# Designing a minibinder against a PhnB-like protein

The target is a PhnB-like domain-containing protein from Paracoccaceae: MTPVPYLYFNGSCEAALSAYARIFGGEITALMRMKDMPDPAIPQSAAEMVMHATLTLPNGALIMASDNFRGDSAETSNISLTMNFDTVEAAKAAFDALADGAEIQQDFGPQFWTDGFGALKDRFHIRWQISAPQKAF

The starting binder has 65 residues: MNLSEIEISRKTLEKFFKKAAKKMSKKQRKILEKLVKKIPDEPFSFYEALDIQRSIETEVEIKAR

Structure prediction before any mutation:
């Protein structure tokens, strides 16, 4: 079995998963918003917040997410998501697409073990490590 | 906004899942039906209902794979 990442956002969940779907070639396969809860006590200001969503990646892996309704999400520096690509060109394209509005932690470039690696915190505050295939030794 | 004072009934959760089921596969709907039957017939705080909703959606997505 494999852990499934569950990401929390402060109102940007749908925008983030939509960007990841485009960048990684995945599809949002579940999306439930607060307005889908049929209760008149739910305030209109929460209507578009995401209660739960699932991004299905091309290999079938899942990223699950929601908007934080508790109001106390903090960024974490202890976790990054690692994405490995079949070519350096695909890895660079994904890194460059994530880099829009990001804080670059390590510029994408060759390492002794790969033709391309980079690390960033994206504009949605998610930390990524992006890697081309490992070199044959 | 004070979401912690909102109560959600089992009936409201059932209506929510009936709407959500429209986008689900037949296999997902079968799993969903079994899980919804286990929801107690009592009110929940908003955050309890949210935890129930997320737990059920997560299990449906994983078990249907």
């Amino acid at each position: 079995m494999t852990p499934v990442p569950y990401l929390y956002f402060n109102g940007s969940c749908e925008a983030a998963l939509s960007a990841y779907a485009r960048i990684f070639g995945g599809e949002i396969t579940a999306l439930m918003r607060m307005k889908d809860m049929p209760d008149p006590a739910i305030p209109q200001s929460a209507a578009e917040m995401v209660m739960h969503a699932t991004l299905t990646l091309p290999n079938g892996a899942l990223i699950m997410a929601s908007d934080n309704f508790r109001g106390d999400s903090a960024e974490t520096s202890n976790i990054s998501l690692t994405m490995n690509f079949d070519t350096v060109e695909a890895a660079k394209a994904a890194f460059d697409a994530l880099a829009d509005g990001a804080e670059i932690q390590q510029d994408f470039g060759p390492q002794f073990w790969t033709d391309g690696f980079g690390a960033l915190k994206d504009r949605f505050h998610i930390r990524w490590q992006i890697s081309a295939p490992q070199k044959a030794f | 906004m004070n979401l912690s004072e909102i109560e959600i009934s089992r009936k409201t959760l059932e209506k929510f899942f009936k709407k959500a089921a429209k986008k689900m596969s037949k296999k997902q709907r079968k799993i969903l039906e079994k899980l919804v039957k286990k929801i107690p017939d009592e009110p929940f705080s908003f955050y309890e209902a949210l935890d129930i909703q997320r737990s059920i959606e997560t299990e449906v997505e994983i078990k249907a794979r």

The target's site includes a sheet face bearing Y6, M32, M51, H52, T54, M64 and S66. It also takes in a stretch of short helices and loop from M34 to A46, and a loop carrying F69 and R70. The binder meets it with its N-terminal loop and its first and third helices.

All structures and binding outcomes here are computed, and none has been measured. Each trial starts from the best design so far. Numbered positions always belong to the binder, and names such as M32 belong to the target unless marked otherwise.

## The N-terminal loop, first helix and tail

Trial 1 changes F to W at position 16, which rests against M32, D36, M37 and M51. It also changes R to T at position 65, which touches L62 and hydrogen-bonds to the G60 backbone. What is the impact on binding?

Predicted binding decreases, so the starting design stays. Tryptophan touches only M37 and P38, and threonine loses the hydrogen bond. The larger ring may fit poorly among the methionines, though either substitution could be responsible.

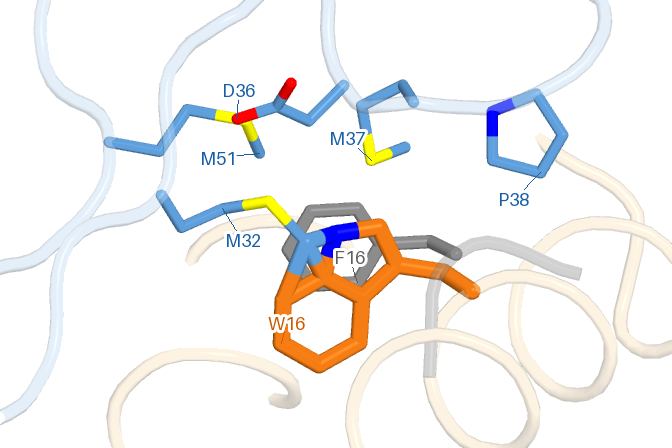
F to W at position 16 near M32, D36, M37 and M51, with the old side chain gray, the new one orange and target residues blue. Only one of the repeated predictions is pictured each time, with dashes for its possible hydrogen bonds; a bond that most other predictions lack is treated as absent in the text.

Trial 2 changes M to Q at position 1, beside P43 and A46, and L to Y at position 3, beside P43 and F69. Would ordering this variant give a better binder?

Yes, it is predicted to be better, and both substitutions carry forward. Glutamine hydrogen-bonds to S45, tyrosine keeps leucine's partners, and binder Q53 gains a hydrogen bond to the M51 backbone. An aromatic ring plausibly suits the proline and phenylalanine, but its share of the gain is unknown.

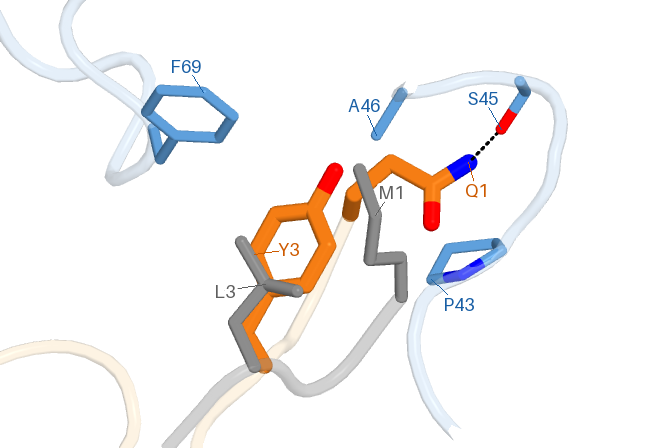
M to Q at position 1 and L to Y at position 3, with P43, S45, A46 and F69.

Trial 3 changes Y to V at position 3, against P43 and F69, and Y to E at position 47, against F69 and R70. If these were the only differences, would binding remain the same?

No, predicted binding falls sharply, and the binder cannot be placed reliably. Removing both rings probably leaves F69 poorly covered.

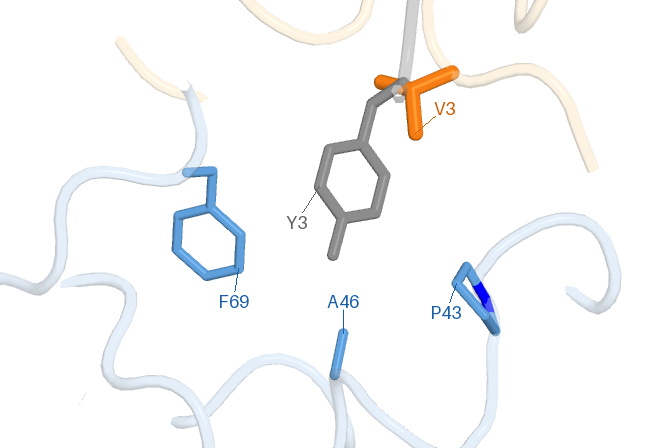
Y to V at position 3, overlaid on the earlier pose, with P43, A46 and F69.

Trial 4 changes L to S at position 13, which grazes M37, and A to Y at position 20, which touches M32. Is this variant stronger or weaker?

It is predicted to be much weaker, with no dependable binding arrangement. Such light contacts hardly explain the loss; the leucine may help hold the binder's own fold together.

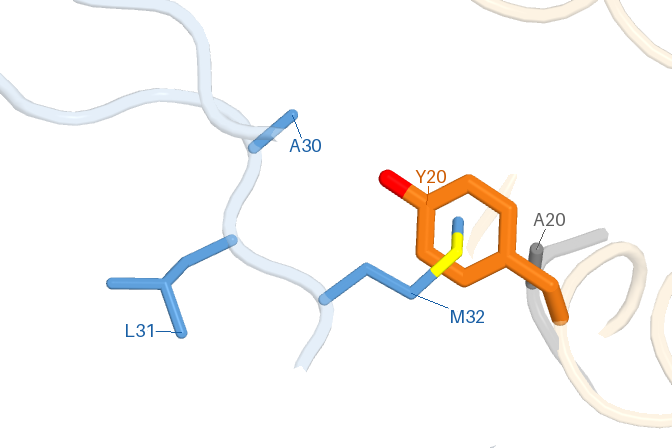
A to Y at position 20, with A30, L31 and M32.

Trial 5 changes A to F at position 20, beside M32, and R to I at position 65, which contacts G60 and L62. Does this compromise recognition?

No, predicted recognition is about the same, and the best design so far stays. Phenylalanine reaches M32 and D36, while isoleucine keeps L62 without the G60 hydrogen bond. Position 20 apparently has room for a ring, and that bond seems dispensable, although opposing effects could cancel.

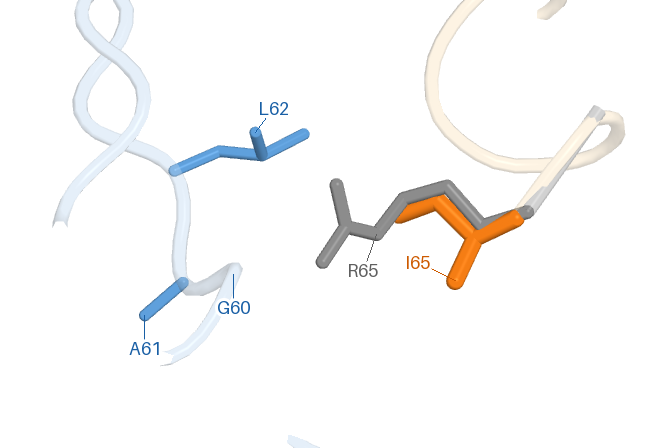
R to I at position 65, with G60, A61 and L62.

Trial 6 changes I to V at position 6, against A41, and F to P at position 16, against M32, D36, M37 and M51. Keep, cut or indifferent?

Cut, because predicted binding worsens greatly. Valine only brushes A41, and proline trades all of phenylalanine's partners for P38. Proline also lacks a backbone NH, so it may distort the first helix.

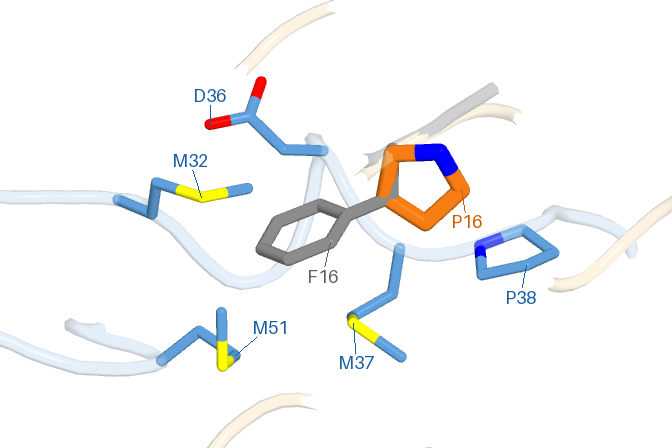
F to P at position 16, with M32, D36, M37, P38 and M51.

## The sheet face and the binder's ends

Trial 7 changes R to F at position 54, which hydrogen-bonds to S66 and the backbones of M51 and D67. It also changes R to Y at position 65, beside G60 and L62. How is binding affected?

Predicted binding drops steeply, and no trustworthy pose emerges. Phenylalanine's side chain cannot hydrogen-bond, so it may leave target polar groups covered but unpaired.

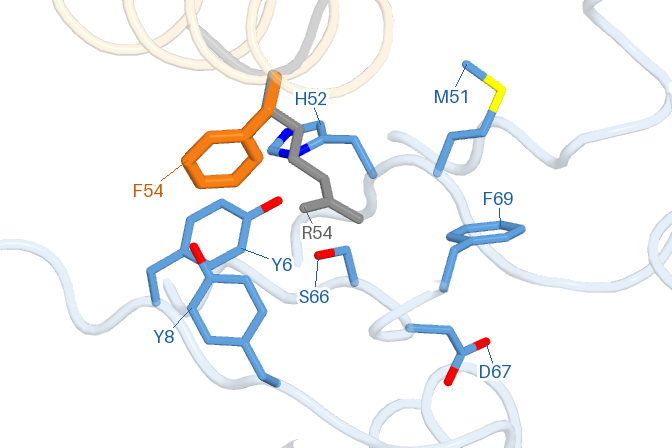
R to F at position 54, overlaid on the earlier pose, with Y6, M51, S66 and D67.

Trial 8 changes Y to N at position 3, against P43 and F69, and R to N at position 65, against G60 and L62. Would this be a better binder to order?

No, it is predicted to be far worse. The binder docks differently, with position 3 just grazing Q134 and position 65 making no consistent contact. A small polar side chain probably cannot anchor the loop on P43 and F69.

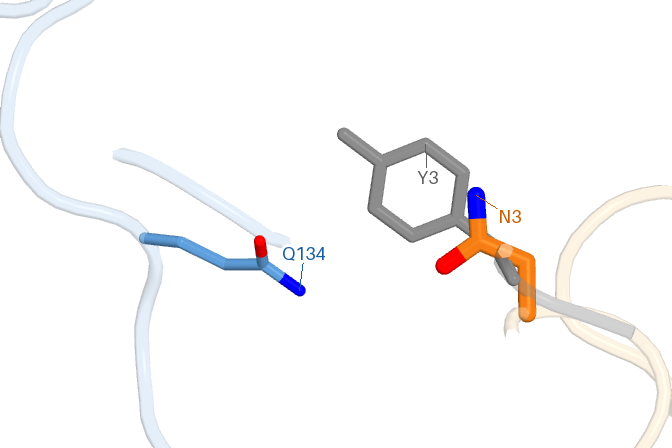
Y to N at position 3 near Q134, with the old binder overlaid on the new pose.

Trial 9 changes E to R at position 7, which brushes D39, and R to Y at position 65, beside G60 and L62. With only these differences, would binding hold steady?

No, predicted binding declines severely, and the binder's placement is uncertain. Arginine near an aspartate looks attractive on paper, and the contacts do not explain the result. Tyrosine at position 65 is shared with trial 7 but is never tested alone.

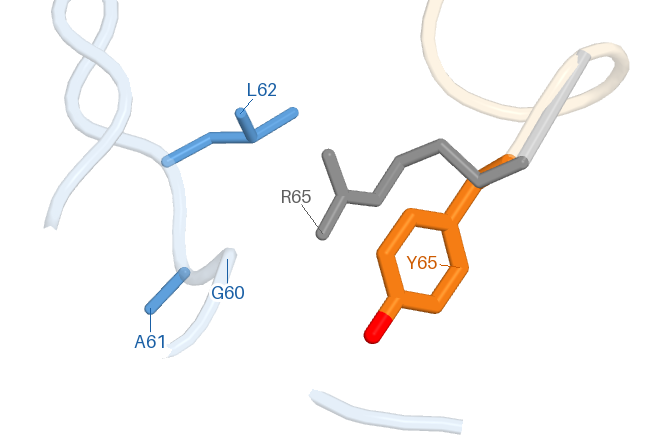
R to Y at position 65, overlaid on the earlier pose, with G60, A61 and L62.

Trial 10 changes R to Q at position 54, bonded to M51, S66 and D67, and E to L at position 57, against H52. Is the variant stronger or weaker?

It is predicted to be stronger and becomes the best design so far. Glutamine keeps hydrogen bonds to S66 and the M51 backbone and adds one to Y6, while leucine stays against H52. Binder D51 also gains a salt bridge with R70. Neutral side chains may be easier to bury on this largely uncharged face, though neither substitution can take sole credit.

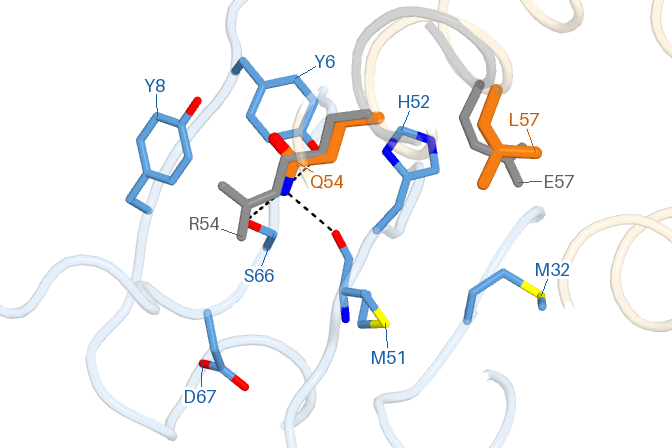
R to Q at position 54 and E to L at position 57, with Y6, M51, H52 and S66.

Trial 11 changes Q to V at position 54, bonded to Y6, M51 and S66. It also changes E to L at position 61, which touches M64 and hydrogen-bonds to H52 and T54. Is recognition compromised?

Yes, predicted recognition suffers badly, with no reliable docking. Neither new side chain can hydrogen-bond, which suggests that the sheet needs polar partners despite its methionines.

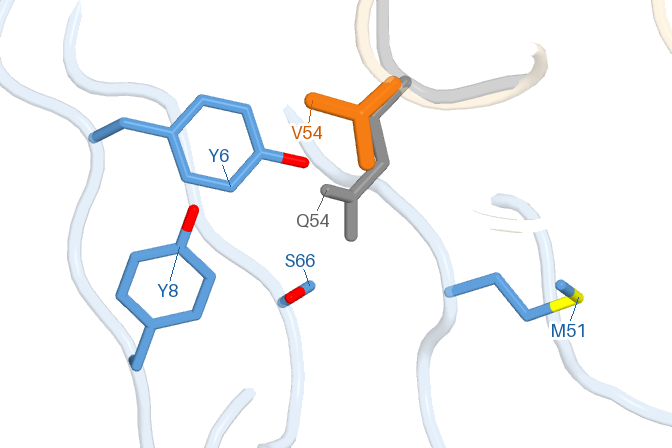
Q to V at position 54, overlaid on the earlier pose, with Y6, Y8, M51 and S66.

## Around the target's methionines and H52

Trial 12 changes I to F at position 6, against A41, and L to G at position 57, against H52. Should the pair be kept, be cut, or count as neutral?

Cut it, as predicted binding is far weaker. Phenylalanine shifts to P43, glycine scarcely reaches H52, and positions 8 and 12 lose D39 and M37 respectively. Glycine may loosen the third helix, and the ring may displace the binder's loop.

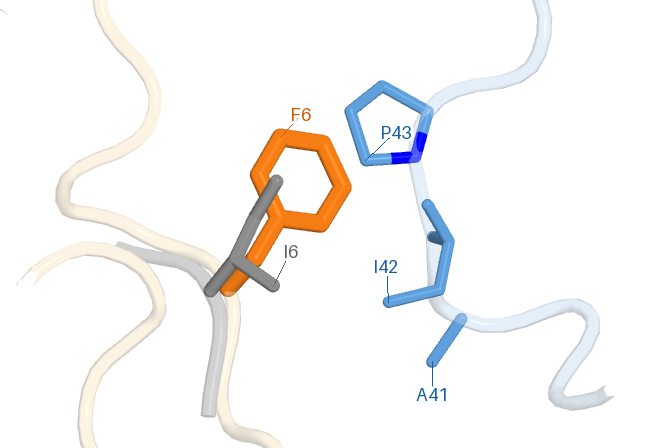
I to F at position 6, with A41, I42 and P43.

Trial 13 changes Y to F at position 3, against M34, P43 and F69, and F to Y at position 16, against M32, D36 and M37. What happens to binding strength?

Predicted binding increases, and both substitutions carry forward. Each ring keeps its partners, and position 3 adds A46. Position 13 now rests on M37, and positions 46 and 50 on M51. Phenylalanine may suit its nonpolar surroundings, and tyrosine the more polar edge by D36, although no hydrogen bond from that hydroxyl appears.

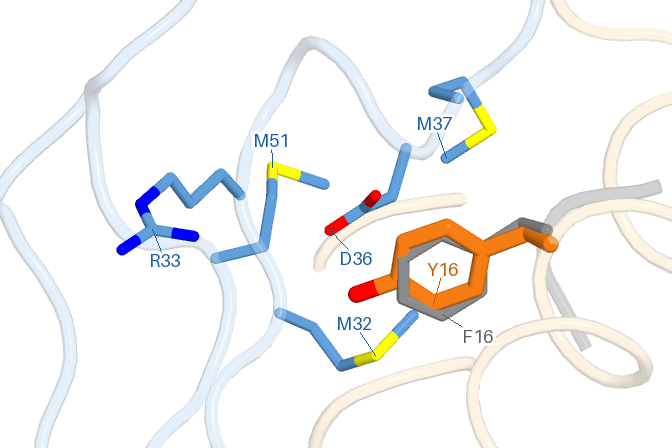
F to Y at position 16, with M32, D36, M37 and M51.

Trial 14 changes F to Y at position 3, against M34, P43, A46 and F69, and Q to M at position 53, which hydrogen-bonds to the M51 backbone. Would ordering it be an upgrade?

No, it is predicted to be a worse binder. Tyrosine keeps the same neighbors, while methionine touches M37 and M51 without the hydrogen bond. Either the lost bond or a hydroxyl in nonpolar surroundings could account for this.

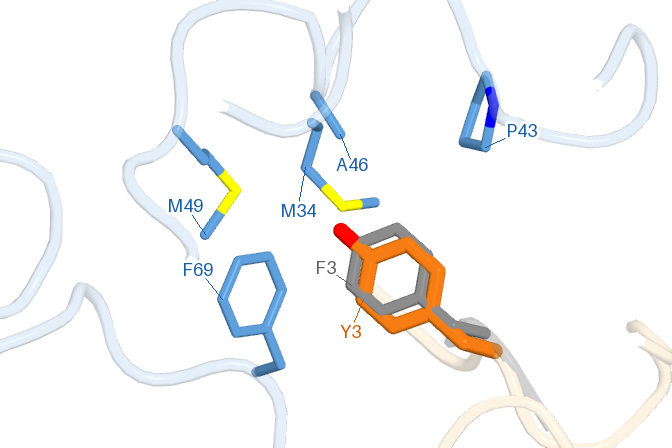
F to Y at position 3, with M34, P43, A46 and F69.

Trial 15 changes T to S at position 12, against M37 and P38, and E to L at position 61, bonded to H52 and T54. Would these differences alone leave binding unchanged?

No, predicted binding decreases greatly. Serine exchanges its partners for a hydrogen bond to D39, and leucine touches H52 and M64 without glutamate's bonds. Together with trial 11, this casts suspicion on leucine at position 61, without isolating it.

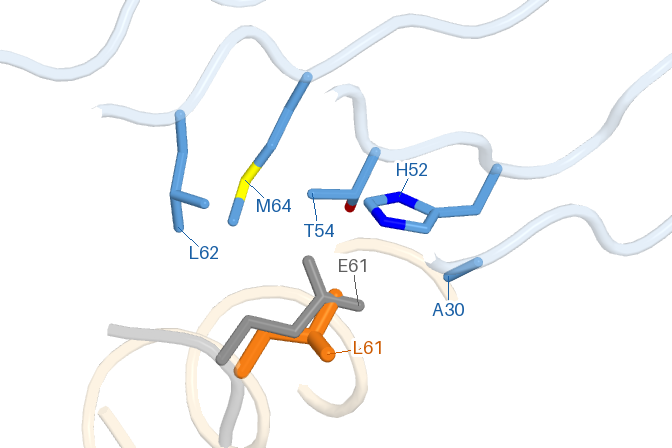
E to L at position 61, with H52, T54, L62 and M64.

Trial 16 changes L to Y at position 50, against M51 and F69, and L to Y at position 57, against H52. Is this binder stronger or weaker?

Neither: it is predicted to be about on par, and is not adopted. Position 50 gains a hydrogen bond to S66, and position 57 spreads onto A30 and M32. Binder Q54, however, swaps its bonds to Y6, M51 and S66 for one to Y8, so gains and losses may cancel.

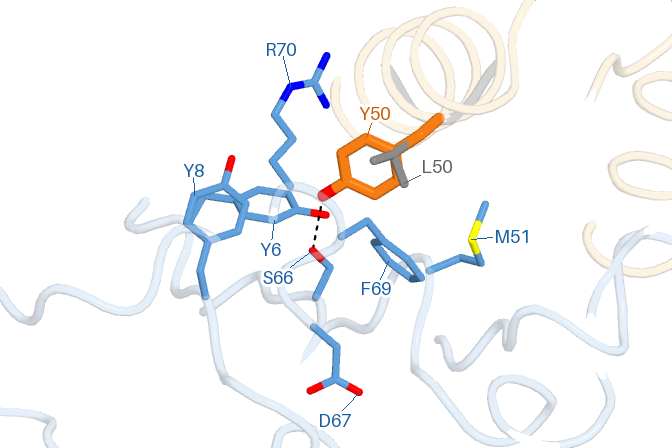
L to Y at position 50, with Y8, M51, S66 and F69.

Trial 17 changes F to L at position 3, against M34, P43, A46 and F69, and Y to F at position 16, against M32, D36 and M37. Does recognition suffer?

Yes, predicted recognition is poorer. Leucine loses M34 and A46. Phenylalanine adds M51, but binder Q53 loses its hydrogen bond there. Leucine probably fills its hollow less completely than a ring does.

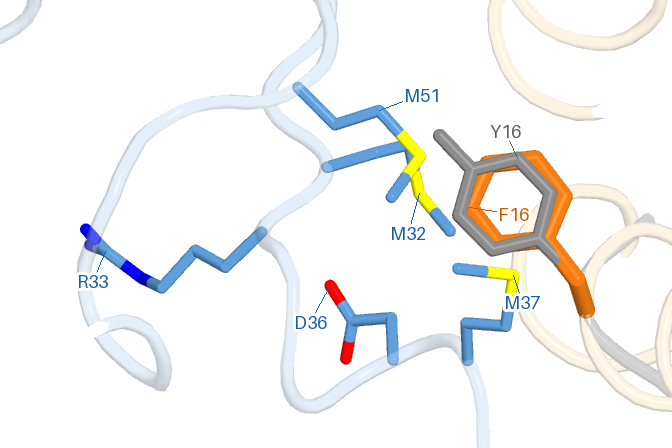
Y to F at position 16, with M32, D36, M37 and M51.

Trial 18 changes I to M at position 8, against M37 and D39, and L to E at position 13, against M37. What is the call: keep, cut or indifferent?

Cut, since predicted binding deteriorates sharply. Methionine retains only M37, which glutamate hardly reaches, and positions 12 and 16 lose P38 and D36 respectively. As in trial 4, a polar residue at position 13 may unsettle the first helix.

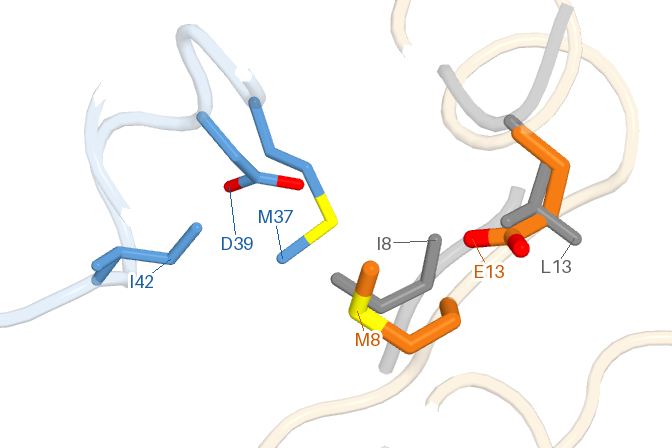
I to M at position 8 and L to E at position 13, with M37, D39 and I42.

Trial 19 changes Y to F at position 16, against M32, D36 and M37, and R to Y at position 65, which touches L62 and bonds to G60. What is the effect on binding?

Predicted binding decreases. Phenylalanine again adds M51 and binder K19 forms a salt bridge with D36, while tyrosine merely leans on G60. The result fits a preference for tyrosine at position 16, though position 65 could also explain it. The complex still forms, so tyrosine at position 65 does not always abolish docking.

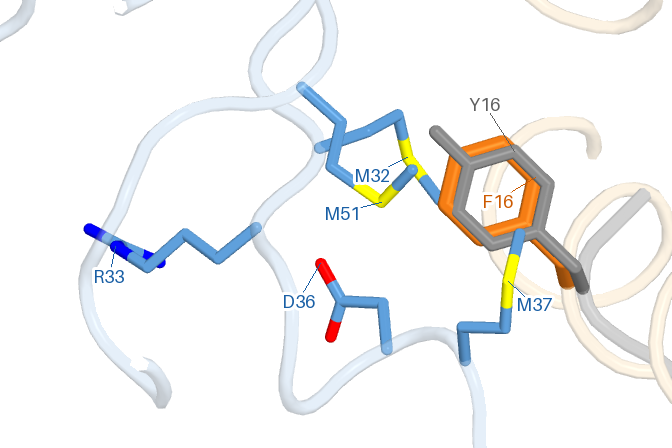
Y to F at position 16, with M32, R33, D36 and M37.

## What the target wants

The best design overall comes from trial 13 and has this sequence: QNFSEIEISRKTLEKYFKKAAKKMSKKQRKILEKLVKKIPDEPFSFYEALDIQQSILTEVEIKAR

It differs from the start at binder residues Q1, F3, Y16, Q54 and L57. It is predicted to bind far better, and its modelled interface is confident.

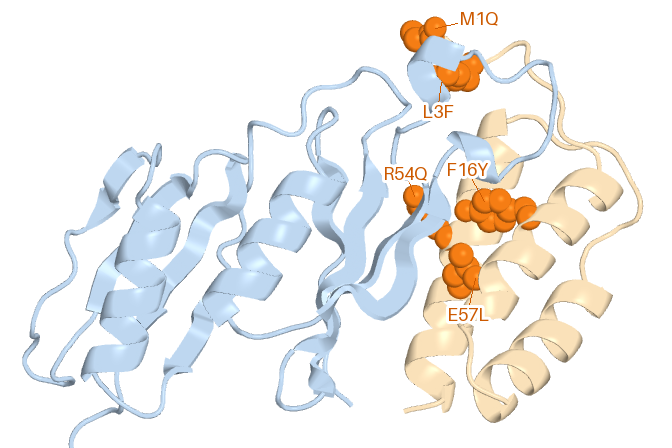
The final complex, with the target pale blue, the binder pale orange and the side chains that differ from the start as orange spheres.

Because substitutions came in pairs, each preference is an inference. Around the target's helices and loops, the predictions favor aromatic and nonpolar cover: phenylalanine at position 3 against P43 and F69, and tyrosine at position 16 against M32, D36 and M37. The best design supports these with isoleucines at positions 6 and 8, threonine at 12, leucine at 13 and rings at 46 and 47, while glutamine at position 1 reaches S45.

On the sheet, the predictions favor hydrogen-bonding side chains: glutamine at position 53 for the M51 backbone, glutamine at 54 for Y6, M51 and S66, and glutamate at 61 for H52 and T54. Position 57 takes leucine against H52, and positions 20, 50 and 57 appear to tolerate rings without a net gain.

The predictions discourage small side chains at position 3, polar ones at 13, tryptophan at 16, nonpolar ones at 54 or 61, and proline or glycine within the contacting helices. No variant that replaces arginine at position 65 is predicted to improve binding.